# Tuning a minibinder against a Sulfolobaceae metallophosphoesterase

The target, a metallophosphoesterase from Sulfolobaceae (possibly one domain of it): MQVVGLGDVECPQHIINFKGILGEMEGITARKYLETNNLIITKLLDLSSDFSTPFVIVHEPPYGVGTGKILNVNVGSRLTRSRILAYRPKVVFHGHSEVQREVYFNETKVISIGSGFLGQFVIYQGEGKYIYINLND

The starting design, a 90-residue minibinder: DKELTLLIQYRPKRRGDGEDRRERKKKYEKFLKNVNLFVTIIESLMKDDKGLDKILKQYMEQNGDDSEDVKFFKKARKKVRKKLKKLRKS

Modelled complex:
């Protein structure tokens, strides 16, 4: 089973079959590990981080959509928002949020996968199909 | 039958949360252990629902019947099993 990190994952060498995208705050050791082993992804199956497929993974939530919250404060990236408006993907999965949530932003389904610290995960099945897991709901 | 992908993030970076480095590391290492266990549970349920009872029994023998790790295993199994059965019907 492939595990994909949506940024800010420390010590990824301890996770079986890990690949990912970068966040803001990777330590030097984690970044070197990912780079040296070619584990930073642009595309994996039908998921992409460069918006080249309809099903996108990014680190930051889009600004102003309501899927990004840290300590109950709204967060978001204007760049992520602009790329969604330009590329019009079908589904965007993002991290950098403490809420597990989905919101339509125009025709795009924006999904915060939530935080593993809070027992929140998403299982992606391909072709835009997915399952929310929340161990604490 | 398509291969499943687990999408993860531990938590957003929090500035000034006051948690010391050693406690943060311990919590993070536990998270990593739980991710790997979660992968094992999902893969077992995709193959054969009965195989997971054997894995659970072995895990209980190694960790103790009432350990936090066994409690995590049982909770994860229950939630994933329910979700995967629902999808197999569609």
């Amino acid at each position: 089973m492939q595990v994909v990190g949506l940024g800010d994952v420390e010590c990824p060498q301890h996770i079986i079959n890990f690949k990912g995208i970068l966040g803001e705050m990777e330590g030097i050791t984690a970044r070197k590990y990912l780079e040296t082993n070619n584990l930073i992804i642009t595309k994996l199956l039908d998921l992409s981080s460069d918006f080249s497929t309809p099903f996108v993974i990014v680190h930051e939530p889009p600004y102003g959509v309501g899927t990004g919250k840290i300590l109950n404060v709204n967060v978001g990236s204007r760049l992520t928002r602009s790329r969604i408006l330009a590329y019009r993907p079908k589904v965007v999965f993002h991290g950098h949020s403490e809420v597990q949530r989905e919101v339509y932003f125009n025709e795009t389904k924006v999904i915060s996968i939530g935080s593993g610290f809070l027992g929140q995960f998403v299982i992606y099945q391909g072709e835009g199909k997915y399952i929310y897991i929340n161990l604490n709901d | 039958d398509k291969e499943l992908t687990l999408l993860i993030q531990y938590r957003p970076k929090r500035r000034g949360d006051g948690e010391d480095r050693r406690e943060r590391k311990k919590k993070y290492e536990k998270f990593l252990k739980n991710v790997n266990l979660f992968v094992t549970i999902i893969e077992s349920l995709m193959k054969d629902d009965k195989g997971l009872d054997k894995i659970l029994k072995q895990y209980m023998e190694q960790n103790g019947d009432d350990s936090e790790d066994v409690k995590f295993f049982k909770k994860a199994r229950k939630k994933v099993r329910k979700k995967l059965k629902k999808l197999r019907k569609s």

The binder's first strand pairs with the target's backbone around Gln2–Val4 and Val122–Tyr124. The loop that follows passes target Gly116 and Phe117, while binder helix 1 lies along the target's N-terminal region and helix 3 reaches its C-terminal end. Every structure and outcome here is computed, and none has been measured.

Each candidate is built on the current lead and compared with it. Substitutions always refer to the binder.

## The strand and its surroundings

The first candidate combines E3D and L87H, and predicted binding is essentially unchanged. Binder position 3, in the loop before the strand, only grazes the target as either acid. In helix 3, His87 rests against target Ile131 as leucine does, suggesting some tolerance there. The starting design remains the lead.

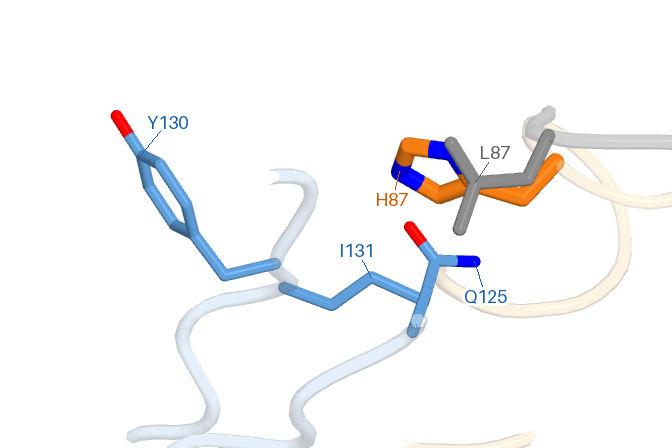
L87H beside target Gln125, Tyr130 and Ile131, with the old side chain gray, the new one orange and target residues blue. Dashes in these pictures mark polar contacts in a single prediction; the description keeps to bonds found in a majority of the models.

L7E with E43G is predicted to diminish binding sharply. Binder Leu7 sits among target Val4, Phe93, Ile113, Val122 and Tyr124, and forms a backbone hydrogen bond with Val122. Glu7 lies against target Val3 and Phe121 instead, bonding to the Val4 backbone. A charge probably suits leucine's hydrophobic pocket poorly, but Gly43 in helix 1 also loses glutamate's contact and hydrogen bond with target Met1, so either substitution may contribute.

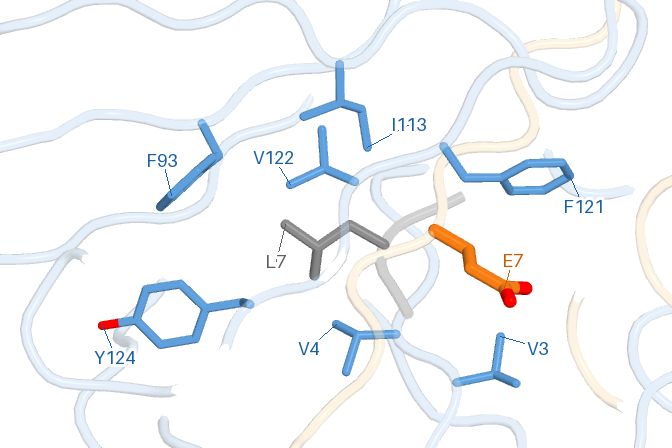
L7E with target Val3, Val4, Phe93, Ile113, Phe121, Val122 and Tyr124.

With R11Y, the modelled interaction holds steady. The loop's arginine leans on target Phe117, whereas tyrosine only brushes target Asp8 and Ser115. The arginine contact appears dispensable, though replacing it earns nothing.

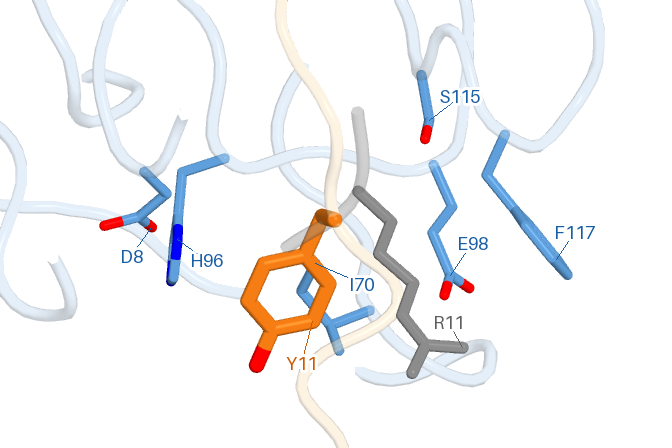
R11Y near target Asp8, His96, Glu98, Ser115 and Phe117.

L6H is computed to be roughly neutral. Binder Leu6 pairs with the backbone of target Gln2 and Val4 and touches Val3 and Phe121. With histidine the pose shifts, and this position meets target Gly95, Ile113 and Gly114, hydrogen-bonding to the Gly114 backbone. Since the binder has moved, this says little about histidine's fit in the original spot.

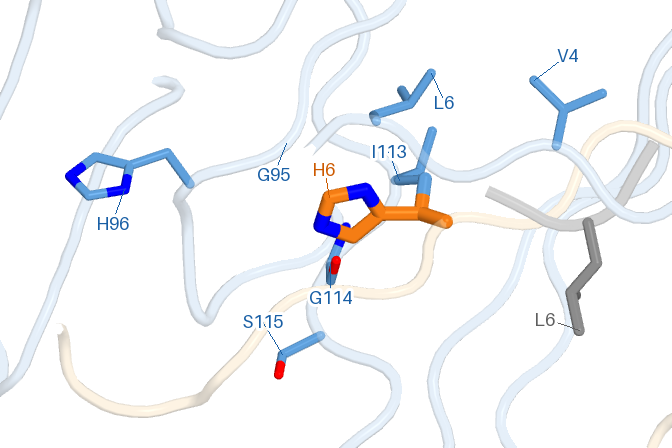
L6H near target Gly95, Ile113 and Gly114, with the old binder laid onto the new pose.

Together, N36Q and A76Y weaken the modelled interaction. In helix 1, Asn36 hydrogen-bonds to the backbone of target His14 and Ile16. The longer glutamine keeps the His14 bond but loses the Ile16 bond and the contact with Ile15. Tyr76 in helix 3 reaches target Leu135, which alanine scarcely touches. A poorer fit of the amide is plausible, but the two effects cannot be separated.

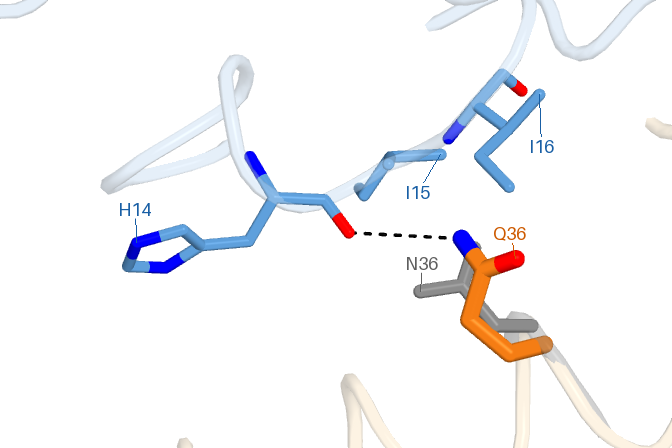
N36Q beside target His14, Ile15 and Ile16.

L6E is computed to be unfavorable. Glutamate preserves the strand's backbone bonds to target Gln2 and Val4, but leaves Val3 and sits among Met1, Phe121 and Ile123. Placing a charge among these nonpolar neighbors is the likely cost, one that the usually uncharged histidine may avoid.

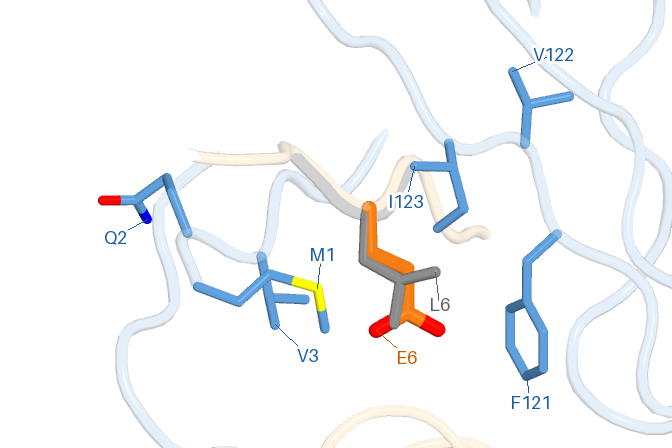
L6E with target Met1, Gln2, Val3, Phe121 and Ile123.

## Helix 1, the loop and the strand pocket

Y28I is predicted to boost binding. In helix 1, Tyr28 contacts target Val9 and Glu10 and hydrogen-bonds to the Glu10 backbone. Isoleucine gives up that bond and settles against target Glu10 and Cys11. Binder Tyr10 now touches target Val9 and Glu10 and makes its own bond to that backbone, so the smaller side chain may make room for a neighbor. This candidate becomes the current lead.

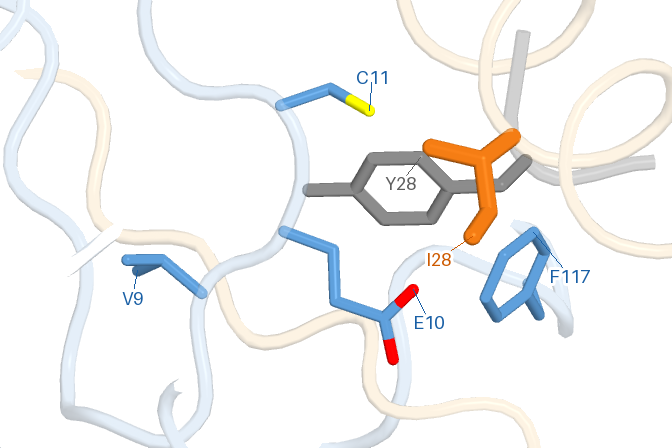
Y28I with target Val9, Glu10, Cys11 and Phe117.

L7M makes no appreciable difference to predicted binding. The flexible, nonpolar methionine stays in the strand's pocket and keeps the backbone bond to target Val122, exchanging contact with target Val4 for Leu47.

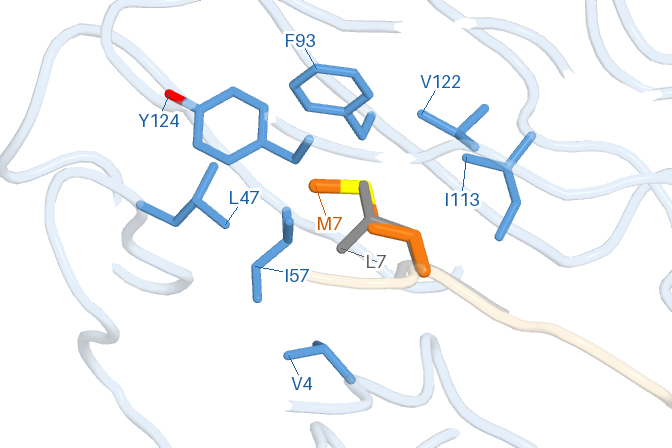
L7M among target Val4, Leu47, Phe93, Ile113, Val122 and Tyr124.

The loop pair P12Y and K13L also leaves the modelled interaction about level. In this lead, binder Pro12 only skims target Glu10 and Phe117. Tyrosine makes firmer contact with Phe117, while position 13 has no lasting partner before or after. An added contact need not bring a predicted gain.

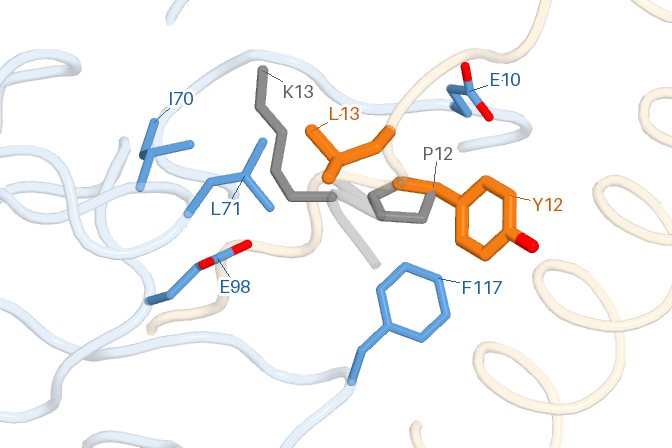
P12Y and K13L near target Glu10, Ile70, Leu71, Glu98 and Phe117.

For L7I with P12M, the computed effect is negligible. Ile7 retains the pocket and its backbone bond, touching target Leu6 in place of Val4, and Met12 rests on target Phe117. The pocket seems to accept a differently branched hydrophobe.

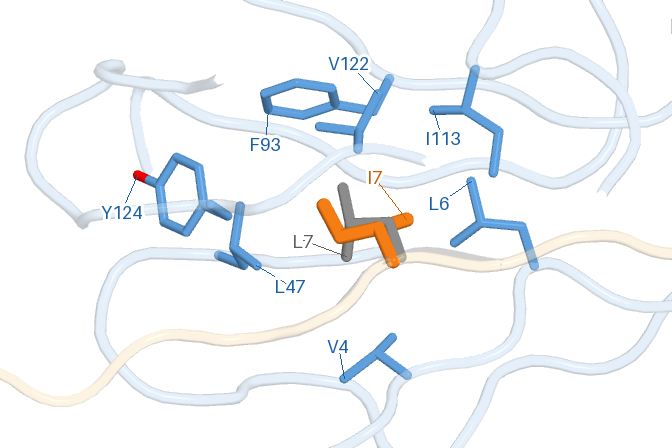
L7I among target Val4, Leu6, Phe93, Ile113, Val122 and Tyr124.

F31N is predicted to diminish binding. From helix 1, binder Phe31 spans target Gly116, Phe117 and Phe121, but asparagine reaches only Phe117. Binder Tyr10 also loses its hold on target Val9 and Glu10. A small polar amide probably cannot cover this aromatic patch as the ring does.

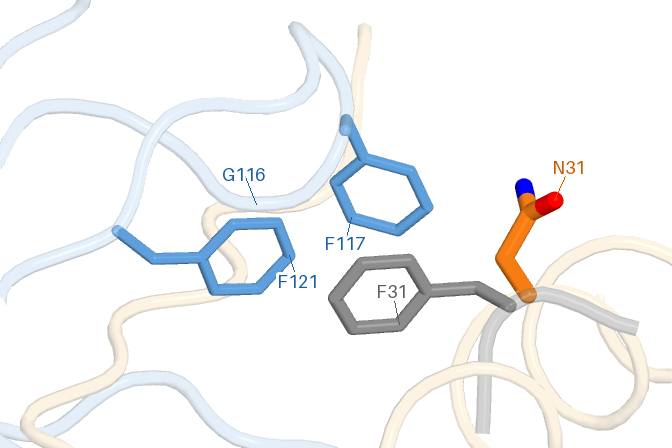
F31N beside target Gly116, Phe117 and Phe121.

The modelled interaction gets weaker with L7R and L87G. The pose shifts, and Arg7 lies outside the pocket, against target Phe18 and Phe121, while binder Thr5 loses its backbone bond to target Tyr124. Gly87 surrenders leucine's contacts with target Gln125 and Ile131. As with glutamate, a charged residue leaves the pocket, although a second substitution again clouds the cause.

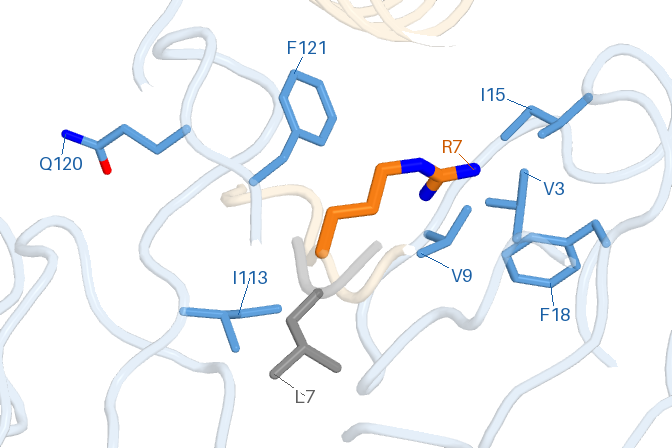
L7R near target Phe18, Ile113 and Phe121, with the old binder laid onto the new pose.

Combining N36L and L87M is computed to be unfavorable. Met87 keeps the contacts with target Gln125 and Ile131. Leu36, however, has no side-chain group that can hydrogen-bond to the backbone of target His14 and Ile16, and it disengages. That makes position 36 the likelier cause, though it is not tested alone.

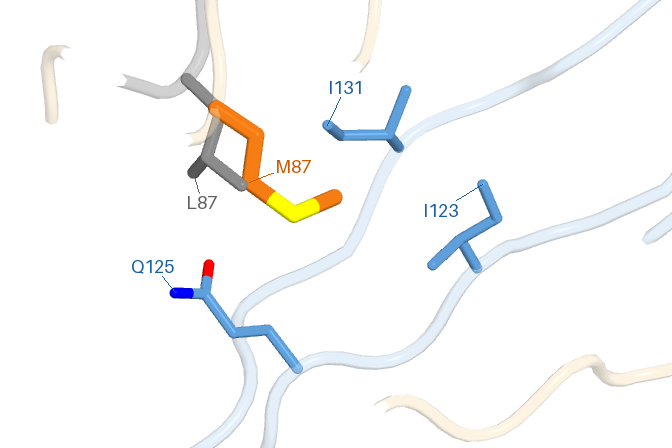
L87M with target Ile123, Gln125 and Ile131.

L7W leaves predicted binding much as it is. The large ring keeps all of leucine's partners and adds target Leu6, Leu47 and Ile57, while binder Thr5 and Leu6 shed some contacts. The pocket apparently has room to spare, but filling it further brings no net reward.

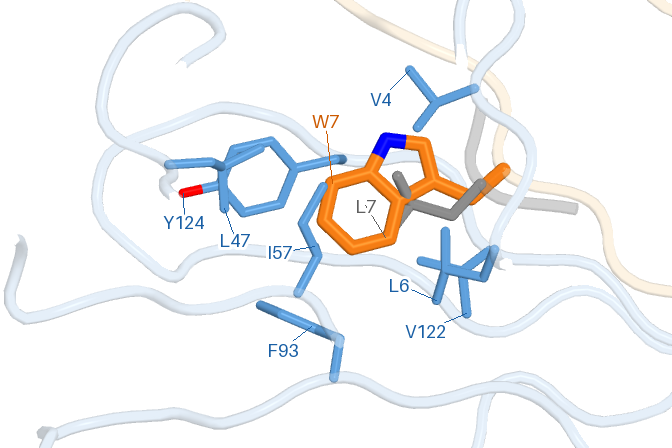
L7W among target Val4, Leu6, Leu47, Ile57, Phe93, Val122 and Tyr124.

## The loop and neighboring positions

T5Q with Y10L is predicted to reduce binding. On the strand, Gln5 keeps the backbone bond to target Tyr124, leaves Gln2 and reaches Leu44. In the loop, Leu10 still touches target Val9 and Phe117, but loses tyrosine's contacts with Glu10 and Ile15 and its bond to the Glu10 backbone. The loop's losses could explain the result, though this pair cannot establish that.

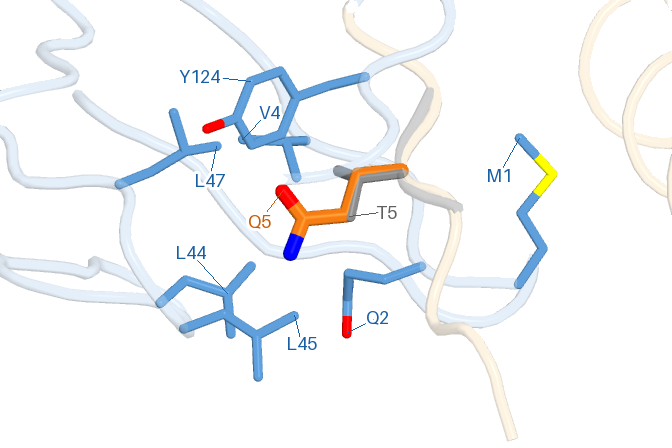
T5Q near target Gln2, Val4, Leu44 and Tyr124.

With Q9N and F38I, the modelled interaction gets stronger. Both side chains shrink yet keep their partners. Asn9 in the loop touches target Gly95 and Ile113 and bonds to the Gly116 backbone, while Ile38 in helix 1 meets target Phe121 and Ile133. Elsewhere, binder Leu4 gains a backbone bond to target Gln2 and binder Ile8 reaches target Val9 and Phe18, although binder Tyr10 and Phe31 lose some contacts. The strand may seat better, but neither substitution can take sole credit. Both join Y28I in the current lead.

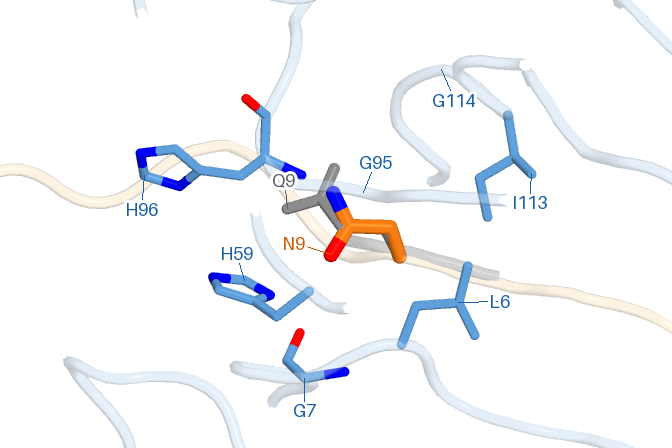
Q9N near target Gly95, His96, Ile113 and Gly114.

On its own, Y10L is computed to be unfavorable. In this lead, the backbone of binder Tyr10 hydrogen-bonds with target Ser115, Gly116 and Phe117. Leucine still touches target Glu10 and Phe117 and adds Val9, but those bonds disappear. The aromatic ring may hold the loop where its backbone can pair, which also fits the result alongside T5Q.

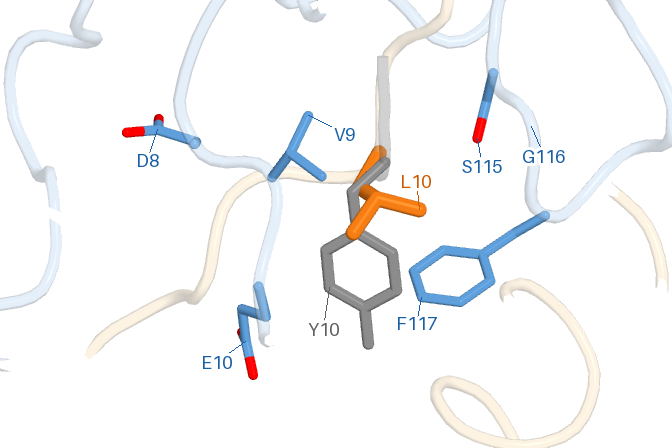
Y10L with target Val9, Glu10, Ser115, Gly116 and Phe117.

D17R has no clear effect on predicted binding. Neither residue at this loop position stays in touch with the target, so the reversed charge presumably has little to act on.

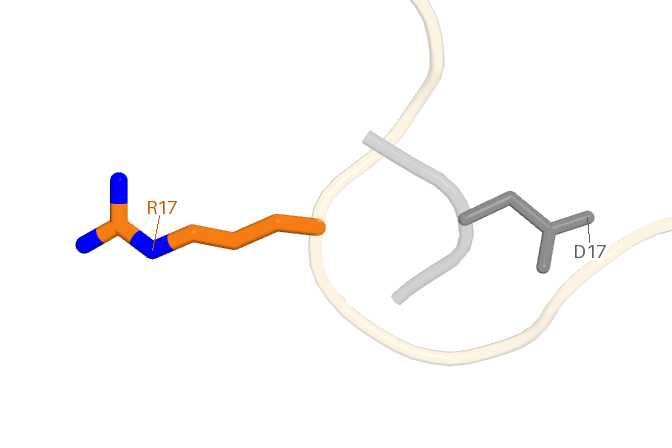
D17R, with the old binder laid onto the new pose and no target residue close enough to draw.

## The whole interface

The best design carries Q9N, Y28I and F38I. Its predicted binding is much stronger than that of the starting design, and its interface is modelled with confidence.

Its sequence: DKELTLLINYRPKRRGDGEDRRERKKKIEKFLKNVNLIVTIIESLMKDDKGLDKILKQYMEQNGDDSEDVKFFKKARKKVRKKLKKLRKS

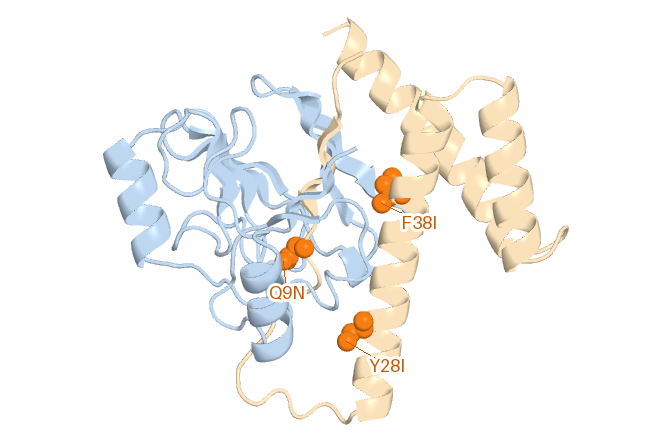
The final complex, with the target pale blue, the binder pale orange and side chains that differ from the start as orange spheres.

## What this target wants from a binder

The predictions favor a strand, binder residues 4–8, that pairs with the target's backbone on both sides and carries hydrophobic side chains at positions 6–8. Position 7 fills the pocket around target Phe93, Ile113 and Val122, where leucine, methionine, isoleucine and tryptophan fare similarly.

They also favor tyrosine over leucine at binder position 10 and phenylalanine over asparagine at 31, both beside target Phe117. Isoleucine is preferred to tyrosine at 28, and Asn9 with Ile38 is favored as a pair. Helix 3 adds nonpolar contacts around target Ile131, Ile133 and Leu135, while loop positions 11–13 and 17 tolerate the changes tried.

The predictions argue against glutamate at binder position 6 and, on evidence from paired substitutions only, against a charge at 7 or replacing Asn36. Extra bulk alone brings no computed gain, whereas both improvements come with smaller side chains that keep in contact with the target.